Scientist: The target is maleylacetoacetate isomerase from Echinodermata.

Target sequence: MAASQPILHSYFRSTCSWRVRTTLALKGIDYEYKGVNLLKGEQLSDAYLTVNPMGQVPALEIDGLLMTQSLPIIEYLDETIPNCSLFPKDPIKRYMARQVAETINAGIQPVQNLSMCKFVGAERKMELGNTFITKGFVALEKTLASTSGKYCIGDEVTVADVFLVPQVYNANRFKVDMSAFPVISKINDVLGELDAFKASHPSKQPDCPEDLRQ

Starting minibinder: SEQEEAIRLQEQIEALFKIYKALQKQLEEAEGKDPERAEELRRQMEAIRRIMKALHAILDDFEIGQ

Predicted structure:
Amino acid sequence: MAASQPILHSYFRSTCSWRVRTTLALKGIDYEYKGVNLLKGEQLSDAYLTVNPMGQVPALEIDGLLMTQSLPIIEYLDETIPNCSLFPKDPIKRYMARQVAETINAGIQPVQNLSMCKFVGAERKMELGNTFITKGFVALEKTLASTSGKYCIGDEVTVADVFLVPQVYNANRFKVDMSAFPVISKINDVLGELDAFKASHPSKQPDCPEDLRQ
Amino acid sequence: SEQEEAIRLQEQIEALFKIYKALQKQLEEAEGKDPERAEELRRQMEAIRRIMKALHAILDDFEIGQ
């Protein structure tokens, strides 16, 4: 079907937007990038609230629909565009991939997200993020020691990898001691060499400040 | 407000980066011809780079957790 080009509403440094950019890149899907500058409050503008009433990124316009929440977006893309599947056919491996992604999506990112950082305040937010990302990574390191090969789940890229890379980026922003997590670090380094993860990186996005762009 | 401060900081970084690029061009012209000028330009560029880095640290703090 010759549908209109998808439109991704994104902020270059949003970890959730990054998951969707990576998925689109892995599947070779061309899309229009529309930056939403969260520092300027553009997500709360009348124009953006018409696109997405939740005032959040990412939002993906595809197939005549507006879709939000990174995991459901990724599931939709994977079900409707079958190349480079991110969910293993084997039910046990699929469980492992989902479990890693869910640990991040429900167990780590929400505890240190922007609204929680603002809730605890300027003096506590670095401690909050550092503490709870570290705690989550202790558990993930053990899991990945048993599931990983080249990537999170064996030797094929899965949804686990799509969630891991942005979370490691955020871990570094919260100054997590990554030397404690050699398995996570090795997988992240290997993934960082893949074209899709390079292309989706915050520094490659049109809304990245020019002095930081690579 | 935090949004107003972020806008101000972003504008400041953009202005500094324009100056940085202008100095970089002057350095390319001075290199190998005027060592004192080249060294002064390098010092100016490094000072600007450090200011931009400090301003980005403040900006990053506003949206950390995203």
């Amino acid at each position: 079907m010759a549908a209109s080009q998808p439109i991704l509403h994104s902020y270059f440094r949003s970890t959730c937007s990054w998951r969707v950019r990576t998925t689109l890149a892995l599947k070779g899907i061309d899309y229009e990038y529309k930056g939403v500058n969260l520092l300027k409050g553009e997500q709360l503008s009348d124009a953006y609230l018409t696109v997405n009433p939740m005032g959040q990124v990412p939002a993906l316009e595809i197939d005549g629909l507006l879709m939000t929440q990174s995991l459901p977006i990724i599931e939709y893309l994977d079900e409707t565009i079958p190349n480079c599947s991110l969910f293993p056919k084997d039910p046990i491996k699929r469980y492992m991939a989902r479990q890693v992604a869910e640990t991040i999506n429900a167990g780590i990112q929400p505890v240190q997200n922007l609204s929680m950082c603002k809730f605890v305040g300027a003096e506590r937010k670095m401690e909050l993020g550092n503490t709870f990302i570290t705690k989550g990574f202790v558990a993930l390191e053990k899991t990945l020691a048993s599931t990983s090969g080249k990537y999170c789940i064996g030797d094929e890229v899965t949804v686990a990898d799509v969630f891991l890379v942005p979370q490691v980026y955020n871990a570094n922003r919260f100054k997590v001691d990554m030397s404690a997590f050699p398995v996570i670090s090795k997988i992240n380094d290997v993934l960082g060499e893949l074209d899709a993860f390079k292309a989706s990186h915050p520094s490659k996005q049109p809304d990245c400040p020019e002095d930081l762009r690579q | 407000s935090e949004q107003e401060e972020a806008i101000r900081l972003q504008e400041q970084i953009e202005a500094l980066f324009k100056i940085y690029k202008a100095l970089q061009k002057q350095l390319e012209e001075a290199e190998g011809k005027d060592p004192e000028r080249a060294e002064e330009l390098r010092r100016q560029m490094e000072a600007i780079r450090r200011i931009m880095k400090a301003l980005h640290a403040i900006l990053d703090d506003f949206e950390i957790g995203q």

Colleague: All the structures and outcomes here come from computation, not from experimental measurement.

Scientist: The first trial makes the binder changes I13H, F17K, M52R and G65W. What happens?

Colleague: Predicted binding is far weaker than for the starting design, which remains our template, the best design so far and the basis for the next trial. In the template, binder F17 on helix 1 rests against target E210 and D211, while binder I13 and M52 only graze D211. G65, in the binder's terminal loop, makes backbone hydrogen bonds to target Q112 and L114. Tryptophan may not fit there, but the variant cannot be placed reliably, and no single change can be blamed.

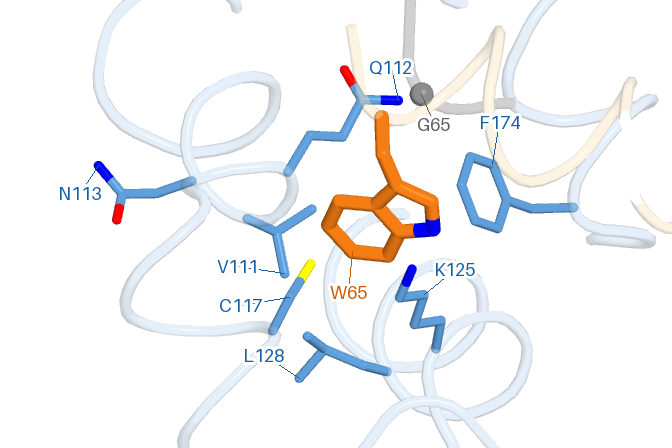
Binder change G65W near target Q112, C117 and K125, with the old residue in gray, the new in orange and target residues in blue. Dashes in these pictures mark polar contacts in a single prediction; the text follows the consensus of the predictions, so the two can differ.

Scientist: What about Q3D alone?

Colleague: It is predicted to diminish binding, so Q3 stays. On binder helix 1, the glutamine lies against target K40, whereas aspartate only brushes target L39. The salt bridge from binder E2 to target K118 also disappears. An acid near a lysine might look attractive, but this shorter side chain makes no salt bridge and perhaps lacks the reach to pack.

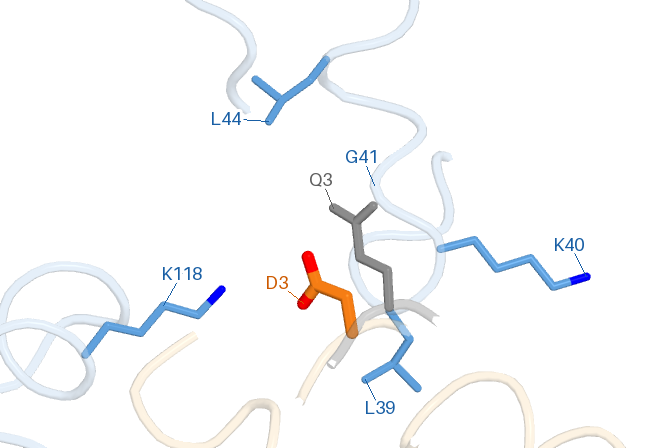
Binder change Q3D with target L39, K40 and K118.

Scientist: How does Q66M fare at the binder's C-terminus?

Colleague: Computed binding goes down, and the template keeps Q66. That residue touches target L38 and forms backbone hydrogen bonds with target T15. Methionine spreads over target Y11, L38, L39 and L114, but the T15 bonds vanish, as do contacts elsewhere with target K40, K118 and P209. The added nonpolar contact apparently cannot repay those losses.

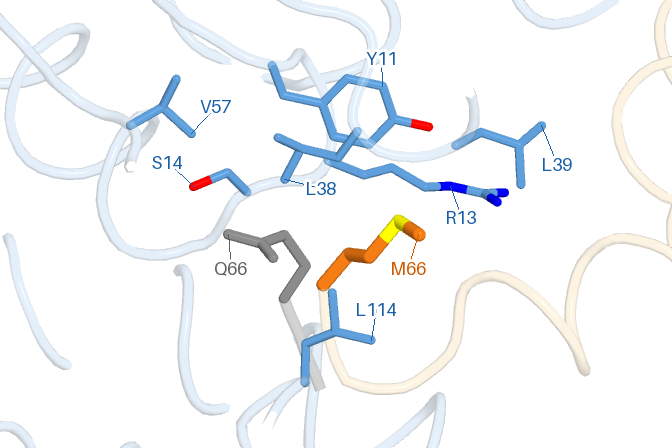
Binder change Q66M among target Y11, L38, L39 and L114.

Scientist: Suppose we combine Q3W, I13N, E63F and Q66Y.

Colleague: That is a much poorer predicted binder, with no trustworthy placement on the target, and it is dropped. In the template, E63 on binder helix 2 hydrogen-bonds to target Y11 and forms salt bridges with target R13 and R173. A phenylalanine side chain can do neither. That is a plausible cause, though the other changes could also contribute.

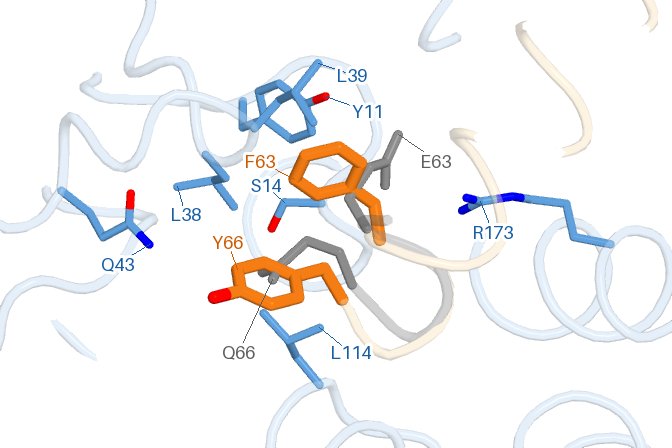
Binder changes Q66Y and E63F with target Y11, L38, L39 and R173.

Scientist: And F17Y?

Colleague: Predicted binding is essentially unchanged, so F17 remains. Either ring lies against target E210 and D211. Tyrosine's hydroxyl gains no hydrogen bond, which suggests that the shared aromatic ring supplies the contact.

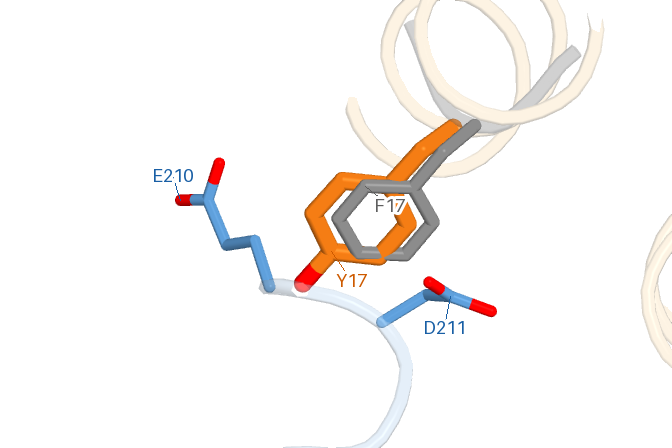
Binder change F17Y beside target E210 and D211.

Scientist: What does Q10M do?

Colleague: It is predicted to boost binding, and this design becomes the template. Glutamine at this position on binder helix 1 only skims target N37, L39 and K40. Methionine settles against L39 and K40. Its flexible, nonpolar side chain probably suits both the leucine and the hydrocarbon stem of the lysine, which offers a packing surface despite its charged tip.

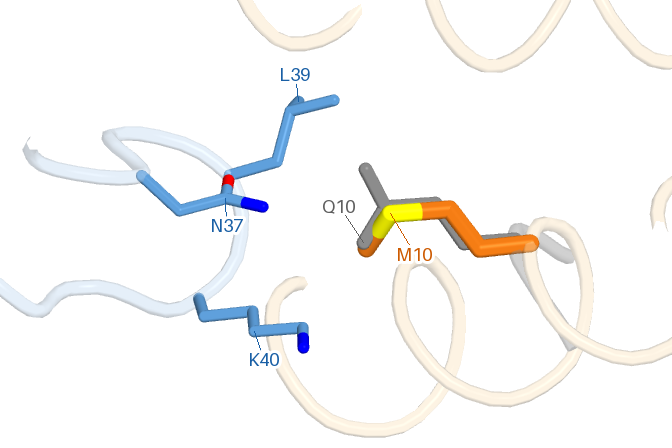
Binder change Q10M beside target N37, L39 and K40.

Scientist: Next come E2Q, M10I, F17S and K21R together.

Colleague: Computed binding falls sharply, and none is kept. The template has salt bridges from binder E2 to target K118 and from binder K21 to target E210, plus the packing of its M10 and F17. Removing a charge and a ring while replacing methionine with a branched side chain could loosen helix 1's hold. With the variant's position uncertain, that is only an inference.

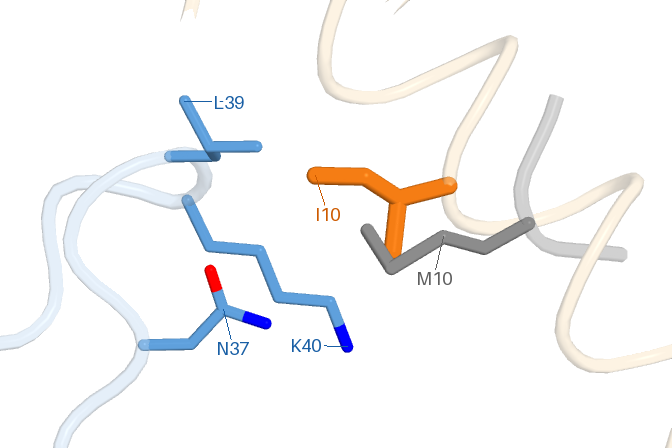
Binder change M10I with target N37, L39 and K40.

Scientist: How about D60V, D61E and I64Y, where helix 2 meets the terminal loop?

Colleague: The result is far inferior by the score, so the template stands. Binder D60 has a salt bridge to target R13 and a backbone hydrogen bond to target R173, whereas valine merely leans on R173. Binder E61 keeps the backbone bond to target K125 but loses the salt bridge. Binder I64 nestles among target K125, M126, R173 and F174, while tyrosine meets target L114 instead. Binder G65 loses its hydrogen bonds too, suggesting that the changes together unseat the loop.

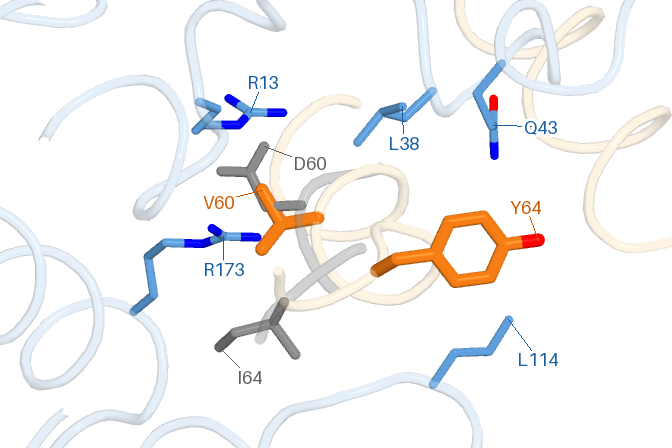
Binder changes I64Y and D60V near target R13, L114 and R173, with the old binder laid onto the new pose.

Scientist: What comes of F17S, K21I, D60P and E63R?

Colleague: Predicted binding is much weaker, no dependable complex emerges, and the set is discarded. Binder D60 and E63 normally both pair with target R13. These changes remove both acids and introduce a positive charge where the target's arginines could repel it. Proline may also distort helix 2, while helix 1 gives up the ring and the lysine that meet target E210. Their separate effects are unknown.

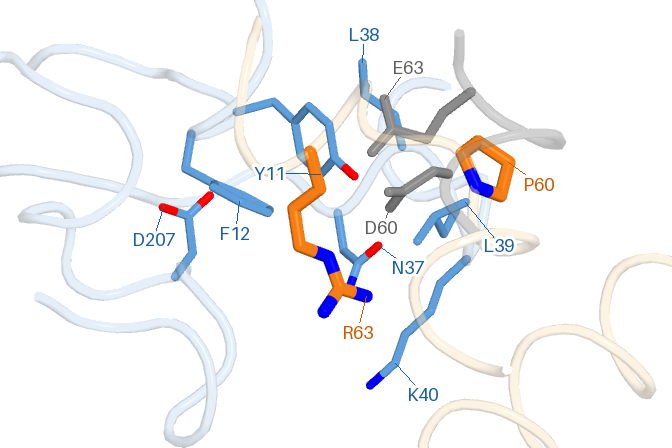
Binder changes E63R and D60P near target Y11, L38 and L39, with the variant laid onto the earlier design's pose.

Scientist: And Q3S, I13T and I64P?

Colleague: They are predicted to diminish binding greatly, leaving the template as it is. Binder I64 normally sits against the target patch around F174. Proline there would offer less reach and constrain the loop's backbone, and serine at binder position 3 may be too short for target K40. Both ideas are tentative, since the variant has no reliable bound structure.

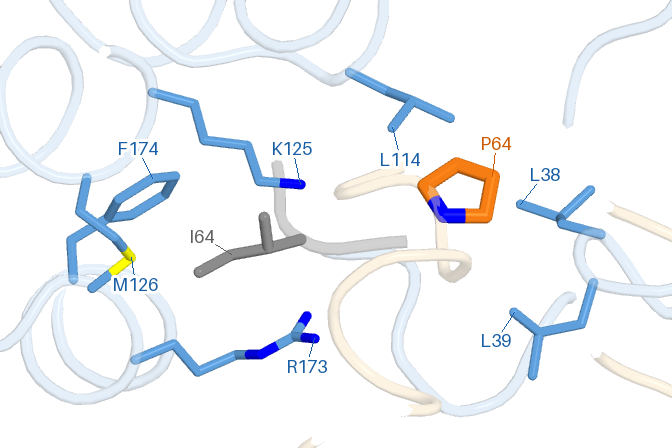
Binder change I64P near target K125, M126, R173 and F174, with the variant superimposed on the earlier design's pose.

Scientist: The next trial combines A47P, H56R, D61F and I64L.

Colleague: Computed binding goes up, and all four join M10 in the template. On binder helix 2, R56 trades histidine's hydrogen bond to target D211 for a salt bridge and still touches target L212, although it comes close to the like charge of target R13. Binder F61 gives up the salt bridge to target K125, but retains the backbone bond and lies against target A122 and K125. Binder L64 keeps isoleucine's contacts except target M126. Binder position 47 has no lasting contact before or after. The new charge pair and aromatic packing may outweigh the losses, but no change is tested alone.

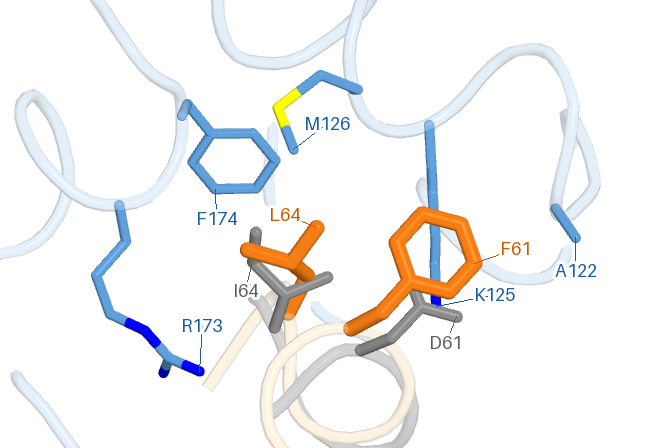
Binder changes I64L and D61F with target A122, K125, M126, R173 and F174.

Scientist: What happens with M10Q, F62I and E63D?

Colleague: The design is about level by the score, so it is not adopted. Returning binder position 10 to glutamine loses the packing against target L39 and K40. Binder D63 keeps the hydrogen bond to target Y11 and the salt bridge to target R13, but meets target R173 through a backbone hydrogen bond instead of a salt bridge. Binder position 62 makes only glancing contact either way. Since methionine was favored earlier, the other changes may be offsetting its loss.

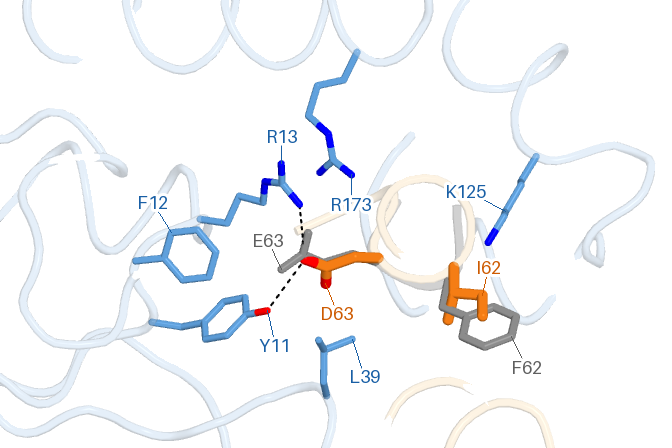
Binder changes E63D and F62I with target Y11, R13, K125 and R173.

Scientist: How does L59F on helix 2 compare?

Colleague: It gives a poorer predicted binder, so L59 stays. Phenylalanine presses against target L39, which leucine only grazes in this template. However, binder Q3 and M10 stop packing against target K40, and binder E63 stops packing against target R13. The larger ring seems to gain its contact by shifting other parts of the interface.

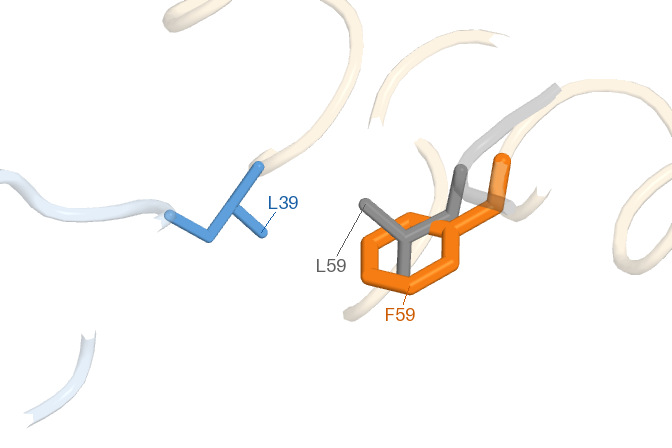
Binder change L59F beside target L39.

Scientist: What about Q3H, A6V and G65W?

Colleague: Computed binding drops steeply, and none carries forward. Binder H3 touches target K40 and G41 but lacks glutamine's hydrogen bond to the K40 backbone, while binder V6 gains packing against target L39. Binder W65 reaches target C117 and K125 but loses glycine's backbone pairing with target L114. The backbone bonds from binder D60 and F61 go as well. Bulk at position 65 may displace the loop, although the helix 1 changes could share the blame.

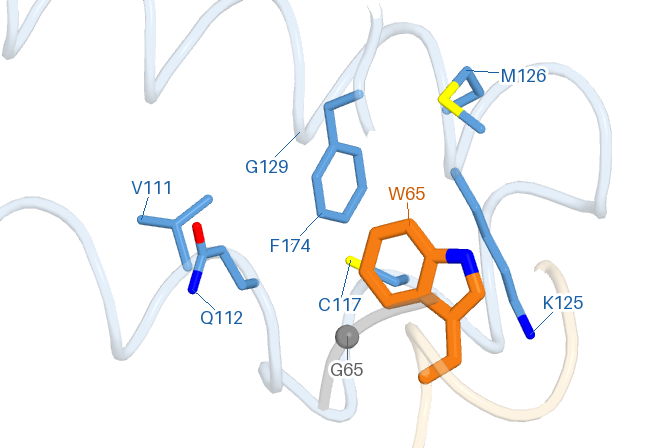
Binder change G65W among target Q112, C117, K125 and F174.

Scientist: Suppose the changes are F17W, R56Y, G65L and Q66T.

Colleague: That design is far inferior by the score and is set aside. Tyrosine cannot reproduce binder R56's salt bridge to target D211, and the loop changes alter residues whose backbones pair with target L114 and T15. Either could matter, as could the larger ring at binder position 17, but the modelled placement is too uncertain to tell.

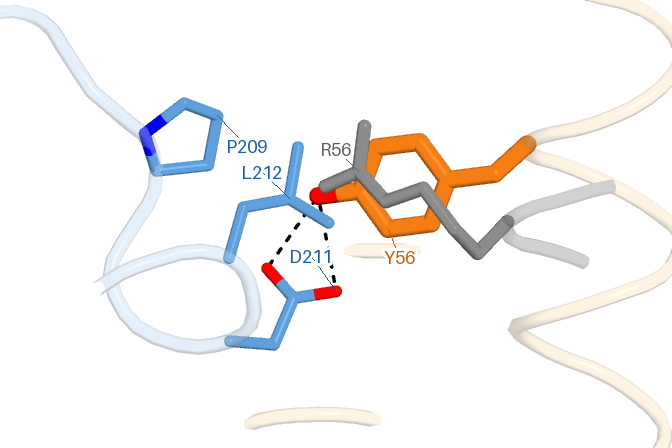
Binder change R56Y near target P209, D211 and L212.

Scientist: And E14K with F62I and E63D?

Colleague: Predicted binding is stronger, making this the template. Binder D63 again holds target Y11 and R13 and exchanges the salt bridge to target R173 for a backbone bond, while binder I62 remains peripheral. Elsewhere, binder A6 gains packing against target L39, and binder F61 against target M126. Unlike the earlier trial with F62I and E63D, this one retains M10, which may explain the difference. Position 14 on binder helix 1 has no persistent contact as either residue, so the contacts cannot explain any contribution from E14K.

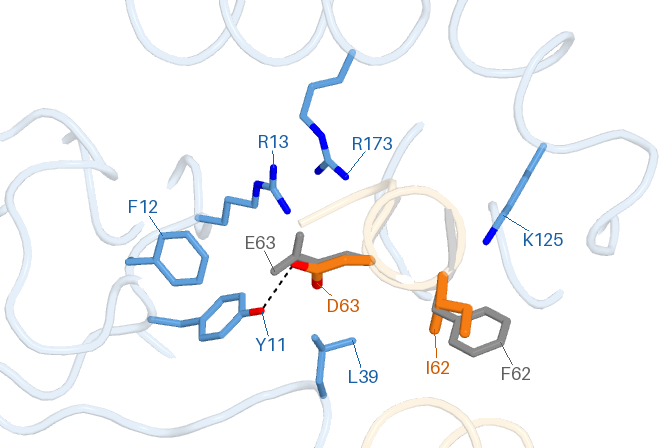
Binder changes E63D and F62I beside target Y11, R13, L39 and R173.

Scientist: Which design is best overall?

Colleague: This latest template, whose predicted binding is far stronger than the starting design's. It carries Q10M, E14K, A47P, H56R, D61F, F62I, E63D and I64L, and its interface is modelled with confidence.

Final sequence: SEQEEAIRLMEQIKALFKIYKALQKQLEEAEGKDPERAEELRRQMEPIRRIMKALRAILDFIDLGQ

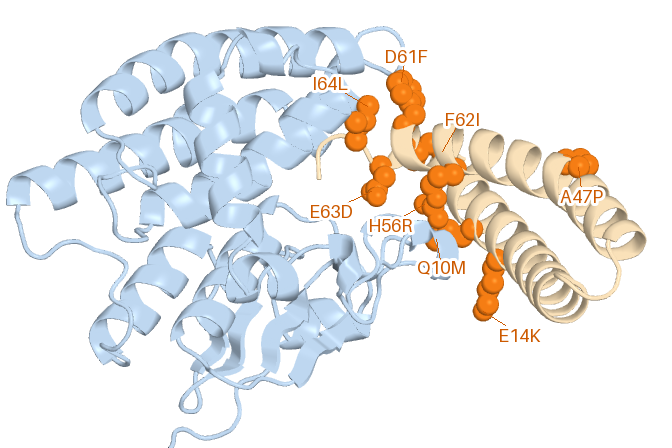
The whole final complex, with the target in pale blue, the binder in pale orange and side chains that differ from the start as orange spheres.

Scientist: So what does this target want from a binder?

Colleague: On helix 1, the predictions favor glutamine at 3 and methionine at 10 against the target's L39 and K40 patch, both supported by single changes. An aromatic ring at 17, either phenylalanine or tyrosine, suits target E210 and D211.

On helix 2, they favor acids at 60 and 63 facing target R13 and R173, with aspartate or glutamate serving at 63. Arginine at 56 pairs with target D211, while phenylalanine at 61 and leucine at loop position 64 cover the target surface around K125 and F174. Those preferences come from combined changes and are less certain. The loop appears best served by glycine at 65 and glutamine at 66, which keep backbone bonds to target L114 and T15.

The predictions argue against aspartate at 3, phenylalanine at 59 and methionine at 66, and more tentatively against bulk at 65, proline or tyrosine at 64, and removing the acids at 60 and 63. Above all, they disfavor added packing that costs the loop its backbone pairing with the target.